Q: The target is a DUF1540 domain-containing protein from Eubacteriales, and the binder is a nanobody, each numbered sequentially.

Target: MESTSSAVTMCATVLRVCPCELCVCDHENCQQVLVHTDNACCFRVGQQVCIEFSGAMTRSCPPQITADCVRPVNCCC

Starting nanobody: EVQLVESGGGVVQPGGSLRLSCAASGFTFSDHRMYWYRQAAGIERELIASINSGGGANYVDSVKGRFTISRDNSENTMYLQMNSLRAEDTGLYYCARRVRIDGDIIIFRMYWGQGTLVTVSS

Structure prediction before any mutation:
């Protein structure tokens, strides 16, 4: 088992865009998650994204994560 | 215990094709989204494709139209068909799953296989 500092990936669809926050639907389990990110304004509702984060998620309603990086799924990377 | 074993890597000329396999054990494969990542020398692993339990697939732009992810839930195996290979596709290819650990907070980790090496050279 590798314990590198590699980020955990959440693939998701954007449900709502707010200042510095995205509400997304996690593709793994259809869980709504609030994502804190500086570039939230670069995304649109319905857009598929790849979110890199530390792996930590709160148990709040909705659960929250802080993104290290959010990228469109169909962008080069 | 969870095991992911990649295979099918090799040396291929530009424009060639390879098919990678990921044999999974130790968990209910059919319930989980599976991921392919790759890592070129000196850079971090990058996501290239994922596939949900029902076969719905997502790709990054750099591989879309050239790579096809698939799964056979009865064989507990995921595949990556790689066509029109380029030198920039050279790297170590990993299959992975996201693991959820429930405690006071929720912790996700990526669990990786050992990787299979793909070399695209003329």
């Amino acid at each position: 088992m590798e314990s590198t500092s590699s980020a955990v990936t959440m693939c998701a669809t954007v449900l709502r865009v707010c200042p510095c926050e995205l509400c997304v639907c996690d593709h793994e389990n259809c869980q709504q998650v609030l994502v804190h990110t500086d570039n939230a304004c670069c995304f649109r509702v319905g857009q598929q994204v790849c979110i890199e984060f530390s792996g930590a998620m709160t148990r709040s309603c909705p659960p929250q994560i802080t993104a290290d990086c959010v990228r469109p799924v169909n962008c080069c990377c | 215990e969870v095991q992911l074993v990649e295979s099918g890597g090799g040396v291929v000329q530009p424009g060639g094709s390879l098919r990678l396999s990921c044999a999974a054990s130790g968990f209910t494969f059919s319930d989980h989204r599976m991921y392919w990542y790759r890592q070129a020398a000196g850079i971090e692993r990058e996501l290239i494709a994922s596939i949900n339990s029902g076969g719905g697939a997502n790709y990054v732009d750099s591989v879309k139209g050239r790579f096809t992810i698939s799964r056979d839930n009865s064989e507990n195996t995921m595949y990556l068909q790689m066509n029109s290979l380029r030198a920039e596709d050279t790297g170590l290819y990993y299959c992975a799953r996201r693991v959820r650990i429930d405690g006071d907070i929720i912790i996700f980790r990526m669990y990786w296989g050992q990787g299979t090496l793909v070399t695209v050279s003329s």

A: All the structures and outcomes here are predicted by computation rather than measured.

Q: What does N58L, in the binder's CDR2, do?

A: It is predicted to bind better, and becomes the parent sequence. Asn58 hydrogen-bonds to target Gln48, whereas leucine rests against target Val73 and Cys75. Binder Tyr59 also gains a backbone-to-backbone hydrogen bond with target Asn74. A nonpolar side chain probably suits this greasy patch better than an amide.

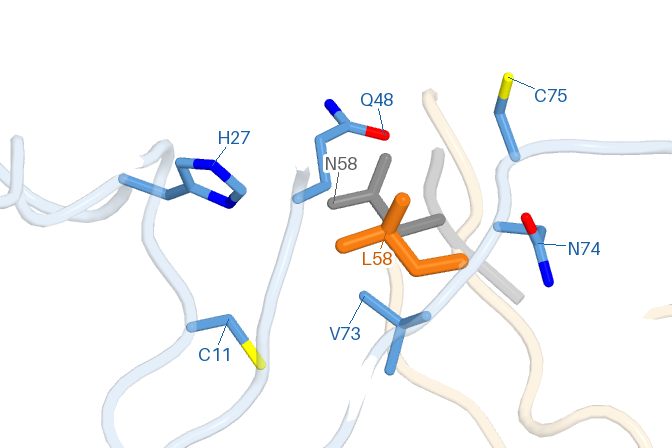
N58L near target Gln48, Val73 and Cys75, with the old side chain gray, the new one orange and target residues blue. Throughout, dashed lines are the polar contacts of just the one model drawn; the discussion ignores those that don't recur across predictions.

Q: What about G103W, in CDR3?

A: Predicted affinity is lower, so glycine stays. The backbone at 103 still hydrogen-bonds to target Arg59, but the indole finds no partner, and binder Asp102 loses its salt bridge to that arginine. The contacts leave the cause of the drop uncertain.

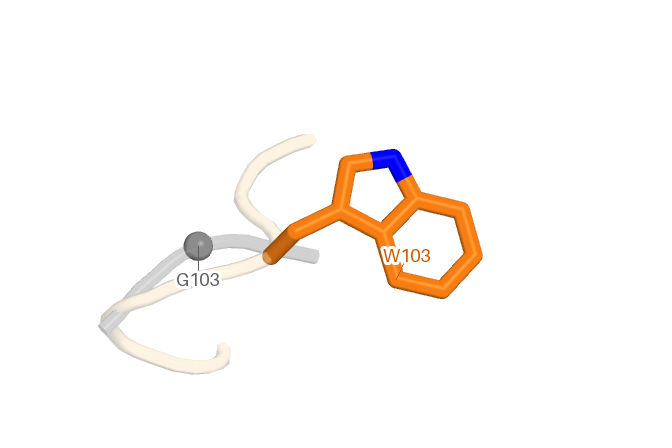
The binder's G103W site in close-up.

Q: How does R33S/I105E, spanning CDR1 and CDR3, fare?

A: Computed binding goes up, and both mutations carry forward. Arg33 lies against target Glu28, while serine hydrogen-bonds to it, as binder His32 now does in place of Tyr35. Binder Leu58 reaches target Gln48, and binder Arg98 bonds to the backbone of target Thr9. Position 105 only grazes the target before and after. Serine may let its neighbors settle closer, though neither mutation can be credited alone.

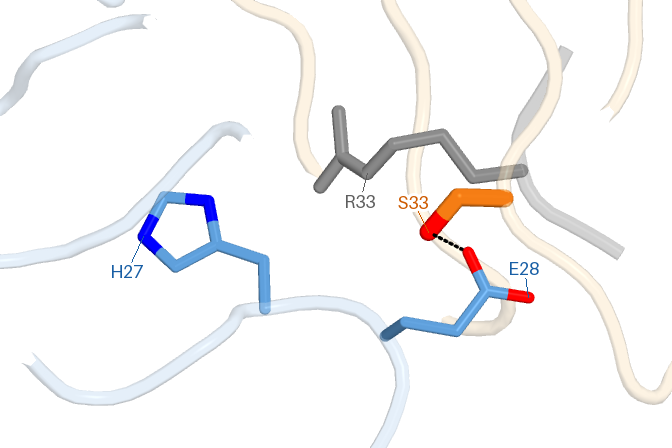
R33S beside target His27 and Glu28.

Q: And G103E, which puts an acid in CDR3?

A: It scores level with the parent sequence and is not kept. Glycine's backbone bond to target Arg59 disappears, and glutamate forms no lasting contact despite its complementary charge. Binder Phe108 also slips off target Phe53 and Gly55, apparently at little cost.

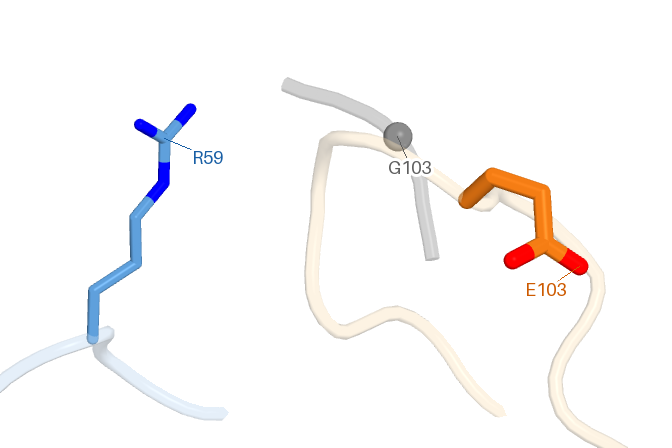
G103E with target Arg59.

Q: What happens with S33K in CDR1?

A: This variant is predicted to bind worse, so serine remains. Lysine lies along target Cys11, His27 and Glu28, giving up serine's hydrogen bond without forming a salt bridge. The recently gained contacts of binder His32, Leu58 and Arg98 vanish, while Tyr35 bonds to target Glu28 again. A long, positive side chain seems to disturb the surrounding fit, even beside an acid.

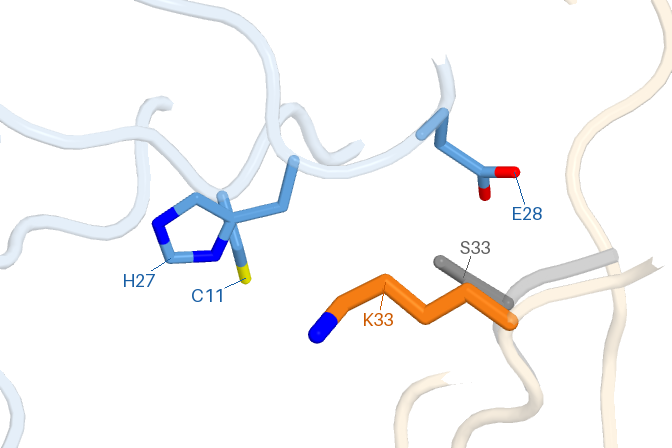
S33K among target Cys11, His27 and Glu28.

Q: What comes of G103S/R109Q, both in CDR3?

A: Predicted affinity is about the same, and the parent sequence stands. Ser103 lets go of target Arg59, but the backbone of binder Asp104 picks it up, perhaps compensating. Position 109 only brushes target Val8 with either residue. Binder Arg98 and Met110 gain packing on target Met10 and Thr9 respectively, while binder Ser33 loses its hydrogen bond and Phe108 some packing.

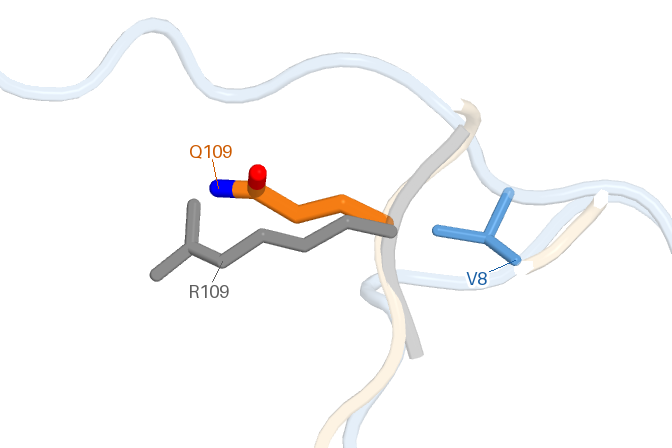
R109Q next to target Val8.

Q: And S33T/R100E, in CDR1 and CDR3?

A: Computed binding goes down, and the pair is dropped. Thr33 bonds to target Glu28 through its backbone, where serine uses its side chain. Arg100 skims target Gln31 and Met57, whereas glutamate has no stable partner. Threonine's branching or an extra negative charge near the target's acids could be responsible.

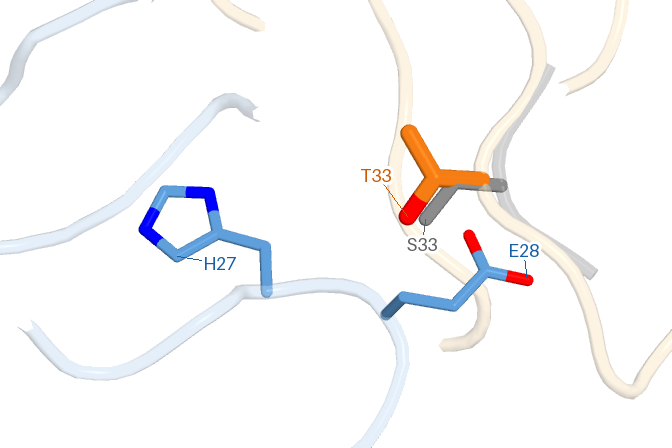
S33T alongside target His27 and Glu28.

Q: How about the CDR3 neighbors D102E/G103Y?

A: Computed binding is essentially unchanged, so neither is adopted. Both positions lose their hold on target Arg59, including Asp102's salt bridge, while the backbone of binder Asp104 bonds to it instead. That salt bridge looks dispensable, so its loss is a weak explanation for the G103W result.

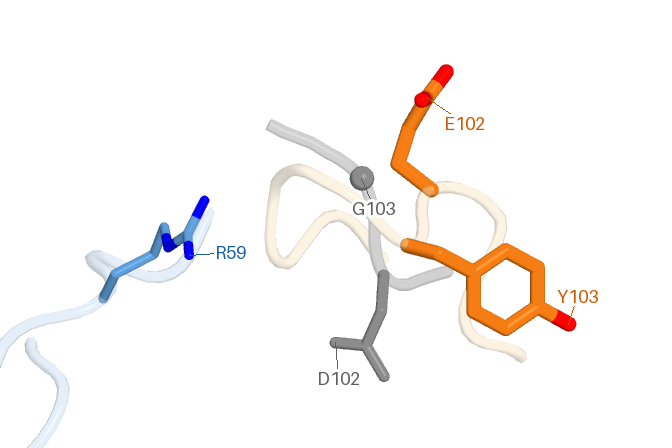
D102E/G103Y with target Arg59.

Q: What does S33Q do in CDR1?

A: It scores about even with the parent sequence, which keeps serine. In place of serine's hydrogen bond, glutamine leans on target Glu28 and forms bonds involving each residue's backbone. There is evidently room for a longer neutral side chain, so length alone is unlikely to explain lysine's result.

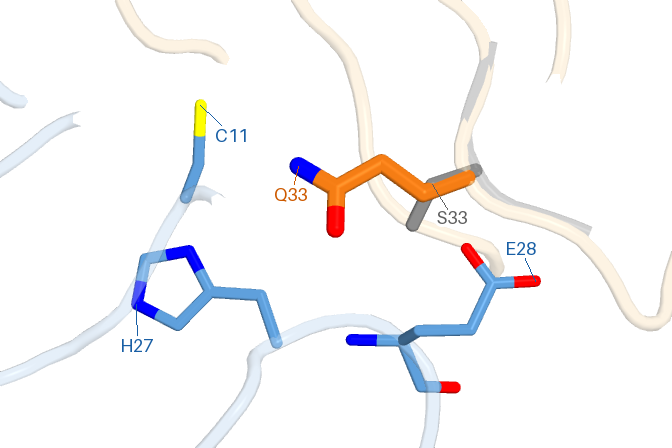
S33Q near target Cys11, His27 and Glu28.

Q: What about S50T/R98Y, in CDR2 and CDR3?

A: Predicted affinity is far lower, and the variant is discarded. It has no reliable docked arrangement, so its contacts are unknown. In the parent sequence, Ser50 hardly reaches target Cys11, but Arg98 forms a salt bridge with target Asp26, bonds to the backbone of Thr9 and presses against Val8 and Glu28. Tyrosine cannot supply that charge, making it the likelier culprit.

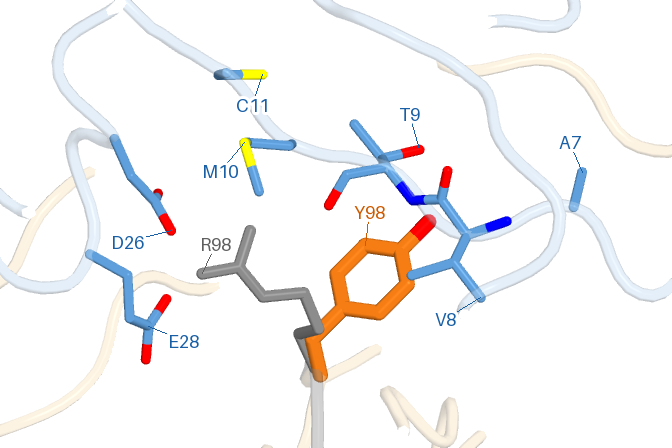
R98Y laid onto the parent sequence's pose, near target Val8, Thr9, Asp26 and Glu28.

Q: And R98G/R100L, within CDR3?

A: By the model, it is much less likely to bind, and it is not kept. No trustworthy placement emerges. Glycine removes the whole side chain that pairs with target Asp26, while leucine replaces an arginine with only glancing contacts. That again points toward position 98.

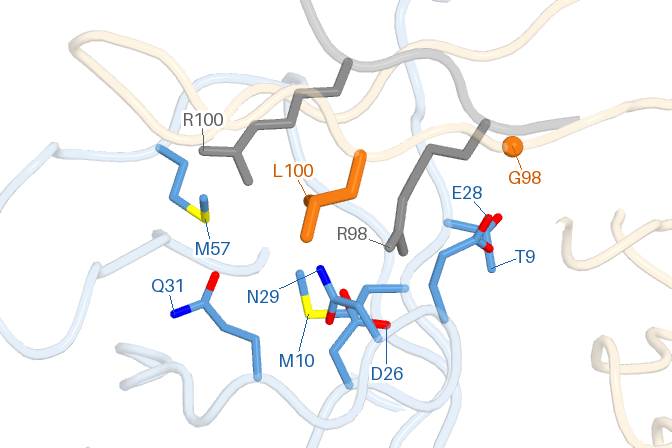
R98G/R100L overlaid on the parent sequence's pose, with target Asp26, Glu28, Gln31 and Met57.

Q: How does A57L/R98L, in CDR2 and CDR3, compare?

A: It scores far below the parent sequence and is rejected, again without a dependable pose. Ala57 sits at the fringe of target Asn74 and Cys75. Leucine at 98 offers nonpolar bulk but no charge or side-chain hydrogen bonds. Losing Arg98 is the common thread in these three steep drops, although it is never changed alone.

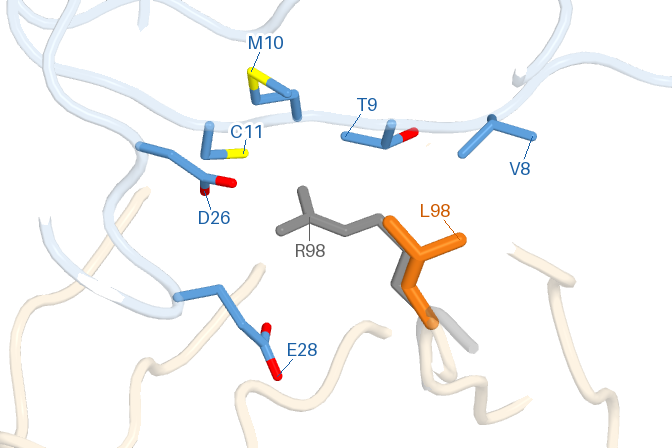
R98L superimposed on the parent sequence's pose, beside target Val8, Thr9, Asp26 and Glu28.

Q: What is the result for S33Y/A57T, in CDR1 and CDR2?

A: It is predicted to bind worse, so both are left behind. Tyr33 covers target His27 and Glu28, trading serine's bond for one to the His27 backbone. Thr57 goes beyond alanine's faint contact to bond with the backbone of target Cys76. However, binder His32, Tyr35 and Leu58 lose contacts with target Glu28, Thr9 and Gln48 respectively. The ring may displace its neighbors, outweighing the new bonds.

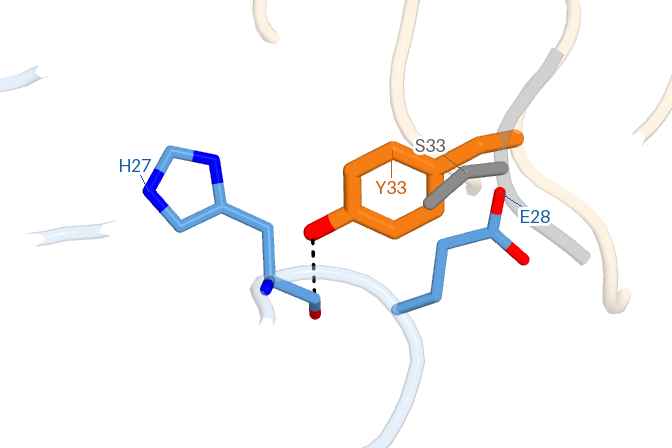
S33Y by target His27 and Glu28.

Q: And H32Y/L58M, in those same loops?

A: Computed binding falls, and the parent sequence holds. Tyr32 loses histidine's hydrogen bond to target Glu28. Met58 keeps target Gln48 and Val73 but exchanges Cys75 for Cys11 and His27, and binder Arg98 loses its bond to target Thr9. Either mutation could account for the decline.

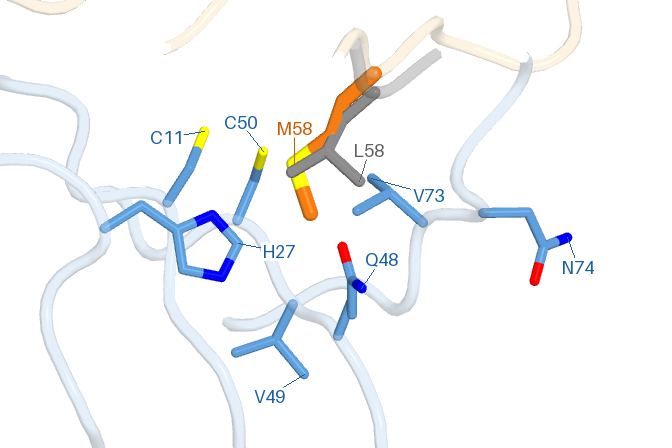
L58M amid target Cys11, His27, Gln48 and Val73.

Q: What does L58F/F108Y, in CDR2 and CDR3, give?

A: Lower predicted affinity, so it is set aside. Phe58 keeps target Val73 but leaves Gln48 and Cys75 for Cys50. Tyr108 retains target Phe53, Gly55 and Met57 but loses Val8, and binder Ser33 and Arg98 lose hydrogen bonds. The added hydroxyl may be unwelcome in a largely nonpolar site.

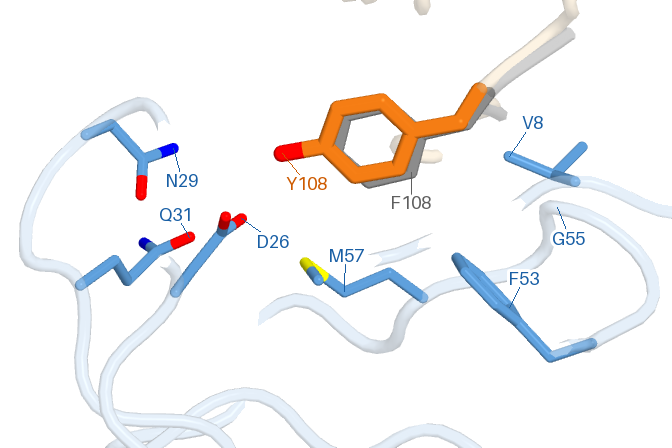
F108Y with target Val8, Phe53, Gly55 and Met57.

Q: And L58F by itself?

A: Predicted binding holds steady, and leucine stays. Phenylalanine covers target Gln48, Val73 and Cys75 as leucine does, and adds His27. This patch seems to accept either hydrophobic residue, which suggests that F108Y, alone or in combination, drives the preceding loss.

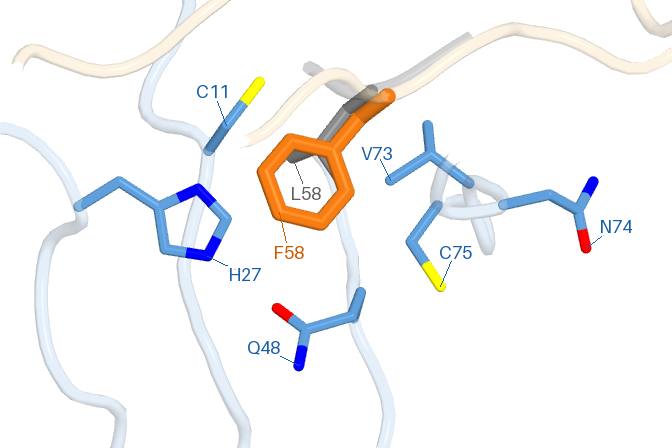
L58F near target His27, Gln48, Val73 and Cys75.

Q: How does D104W in CDR3 turn out?

A: It scores much the same and is not carried forward. Aspartate and tryptophan both make only passing contact with target Arg59. This side chain probably faces solvent, where size and charge matter little to the interface.

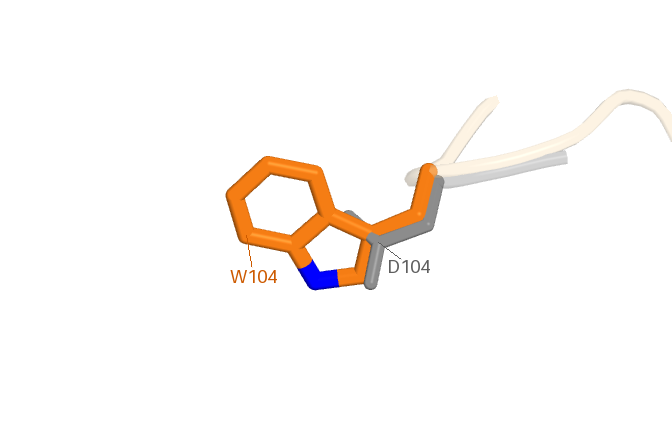
The binder's D104W site in close-up.

Q: What about G56S/E105I, in CDR2 and CDR3?

A: Predicted affinity is higher, making this the parent sequence. Position 56 has no persistent target contact either way, and the restored Ile105 only grazes target Ala56, Met57 and Arg59. Elsewhere, binder Arg98 gains a salt bridge to target Glu28 while losing its Thr9 bond, binder Leu58 reaches target His27, and binder Ser33 shifts from hydrogen bonding to packing. The benefit may be indirect, and the contacts do not assign it to either mutation.

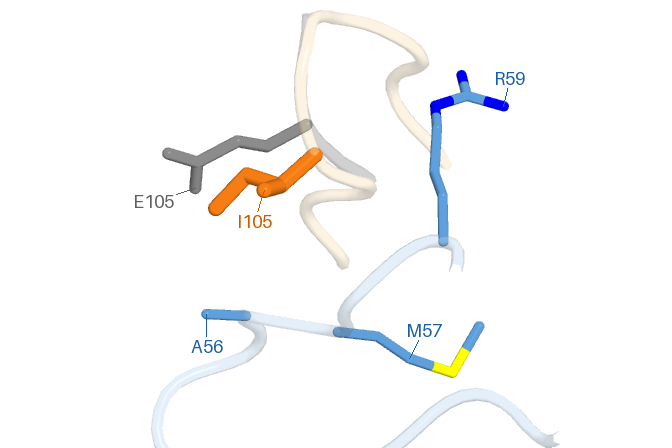
E105I beside target Ala56, Met57 and Arg59.

Q: And R109N/M110W, in CDR3?

A: It scores below the parent sequence and is not retained. Position 109 stays marginal, while Trp110 sits on target Thr9 instead of methionine's partner, Val8. Binder His32, Tyr35 and Leu47 lose contacts with target Glu28, Thr9 and Cys50 respectively, suggesting that the bulky indole nudges the binder out of position.

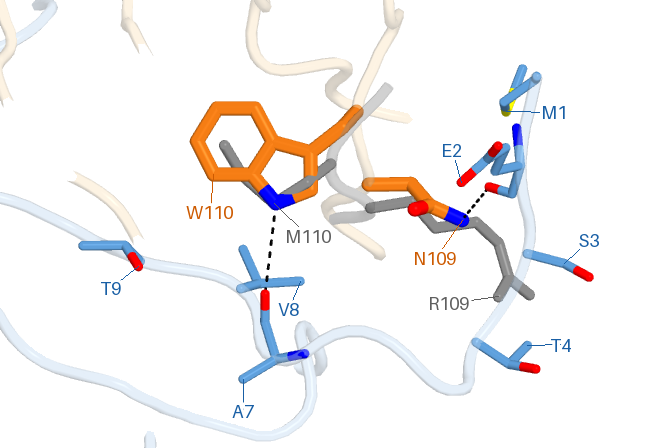
R109N/M110W near target Ala7, Val8 and Thr9.

Q: Which design comes out best overall?

A: The one carrying R33S/G56S/N58L, with position 105 back at isoleucine. It is predicted to bind far better than the start, with moderate confidence in the modelled interface.

Final nanobody: EVQLVESGGGVVQPGGSLRLSCAASGFTFSDHSMYWYRQAAGIERELIASINSGGSALYVDSVKGRFTISRDNSENTMYLQMNSLRAEDTGLYYCARRVRIDGDIIIFRMYWGQGTLVTVSS

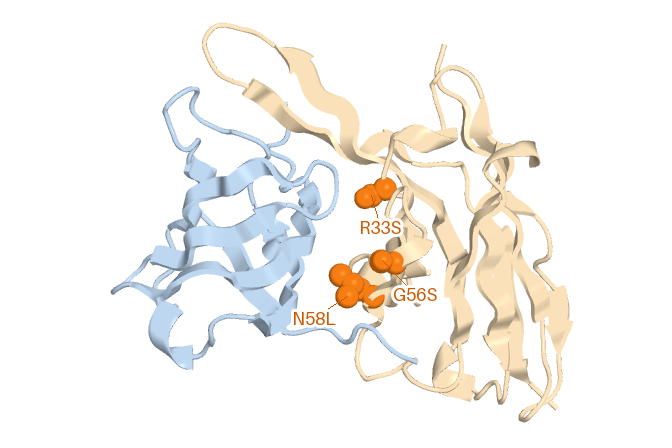
The whole final complex, with the target pale blue, the binder pale orange and the side chains changed by R33S/G56S/N58L as orange spheres.

Q: So what does this target want from a binder?

A: Above all, the predictions favor arginine at binder position 98, facing target Asp26 and Glu28. At 58 they favor a hydrophobic residue, leucine or phenylalanine, against target Val73 and Cys75. At 33 they favor neutral, polar serine or glutamine, with binder His32 hydrogen-bonding to target Glu28.

The best model also pairs the backbones of binder Ile106 and Phe108 with target Met57 and Gly55, and sets the nonpolar side chains of binder Phe108 and Met110 against target Val8. Binder positions 102 to 104 tolerate several substitutions without predicted gain.

The predictions argue against replacing Arg98, and against lysine at 33 or tryptophan at 103. Tyrosine at 32, 33 or 108, threonine at 33, glutamate at 100 and tryptophan at 110 also look unfavorable, though that evidence comes only from paired mutations.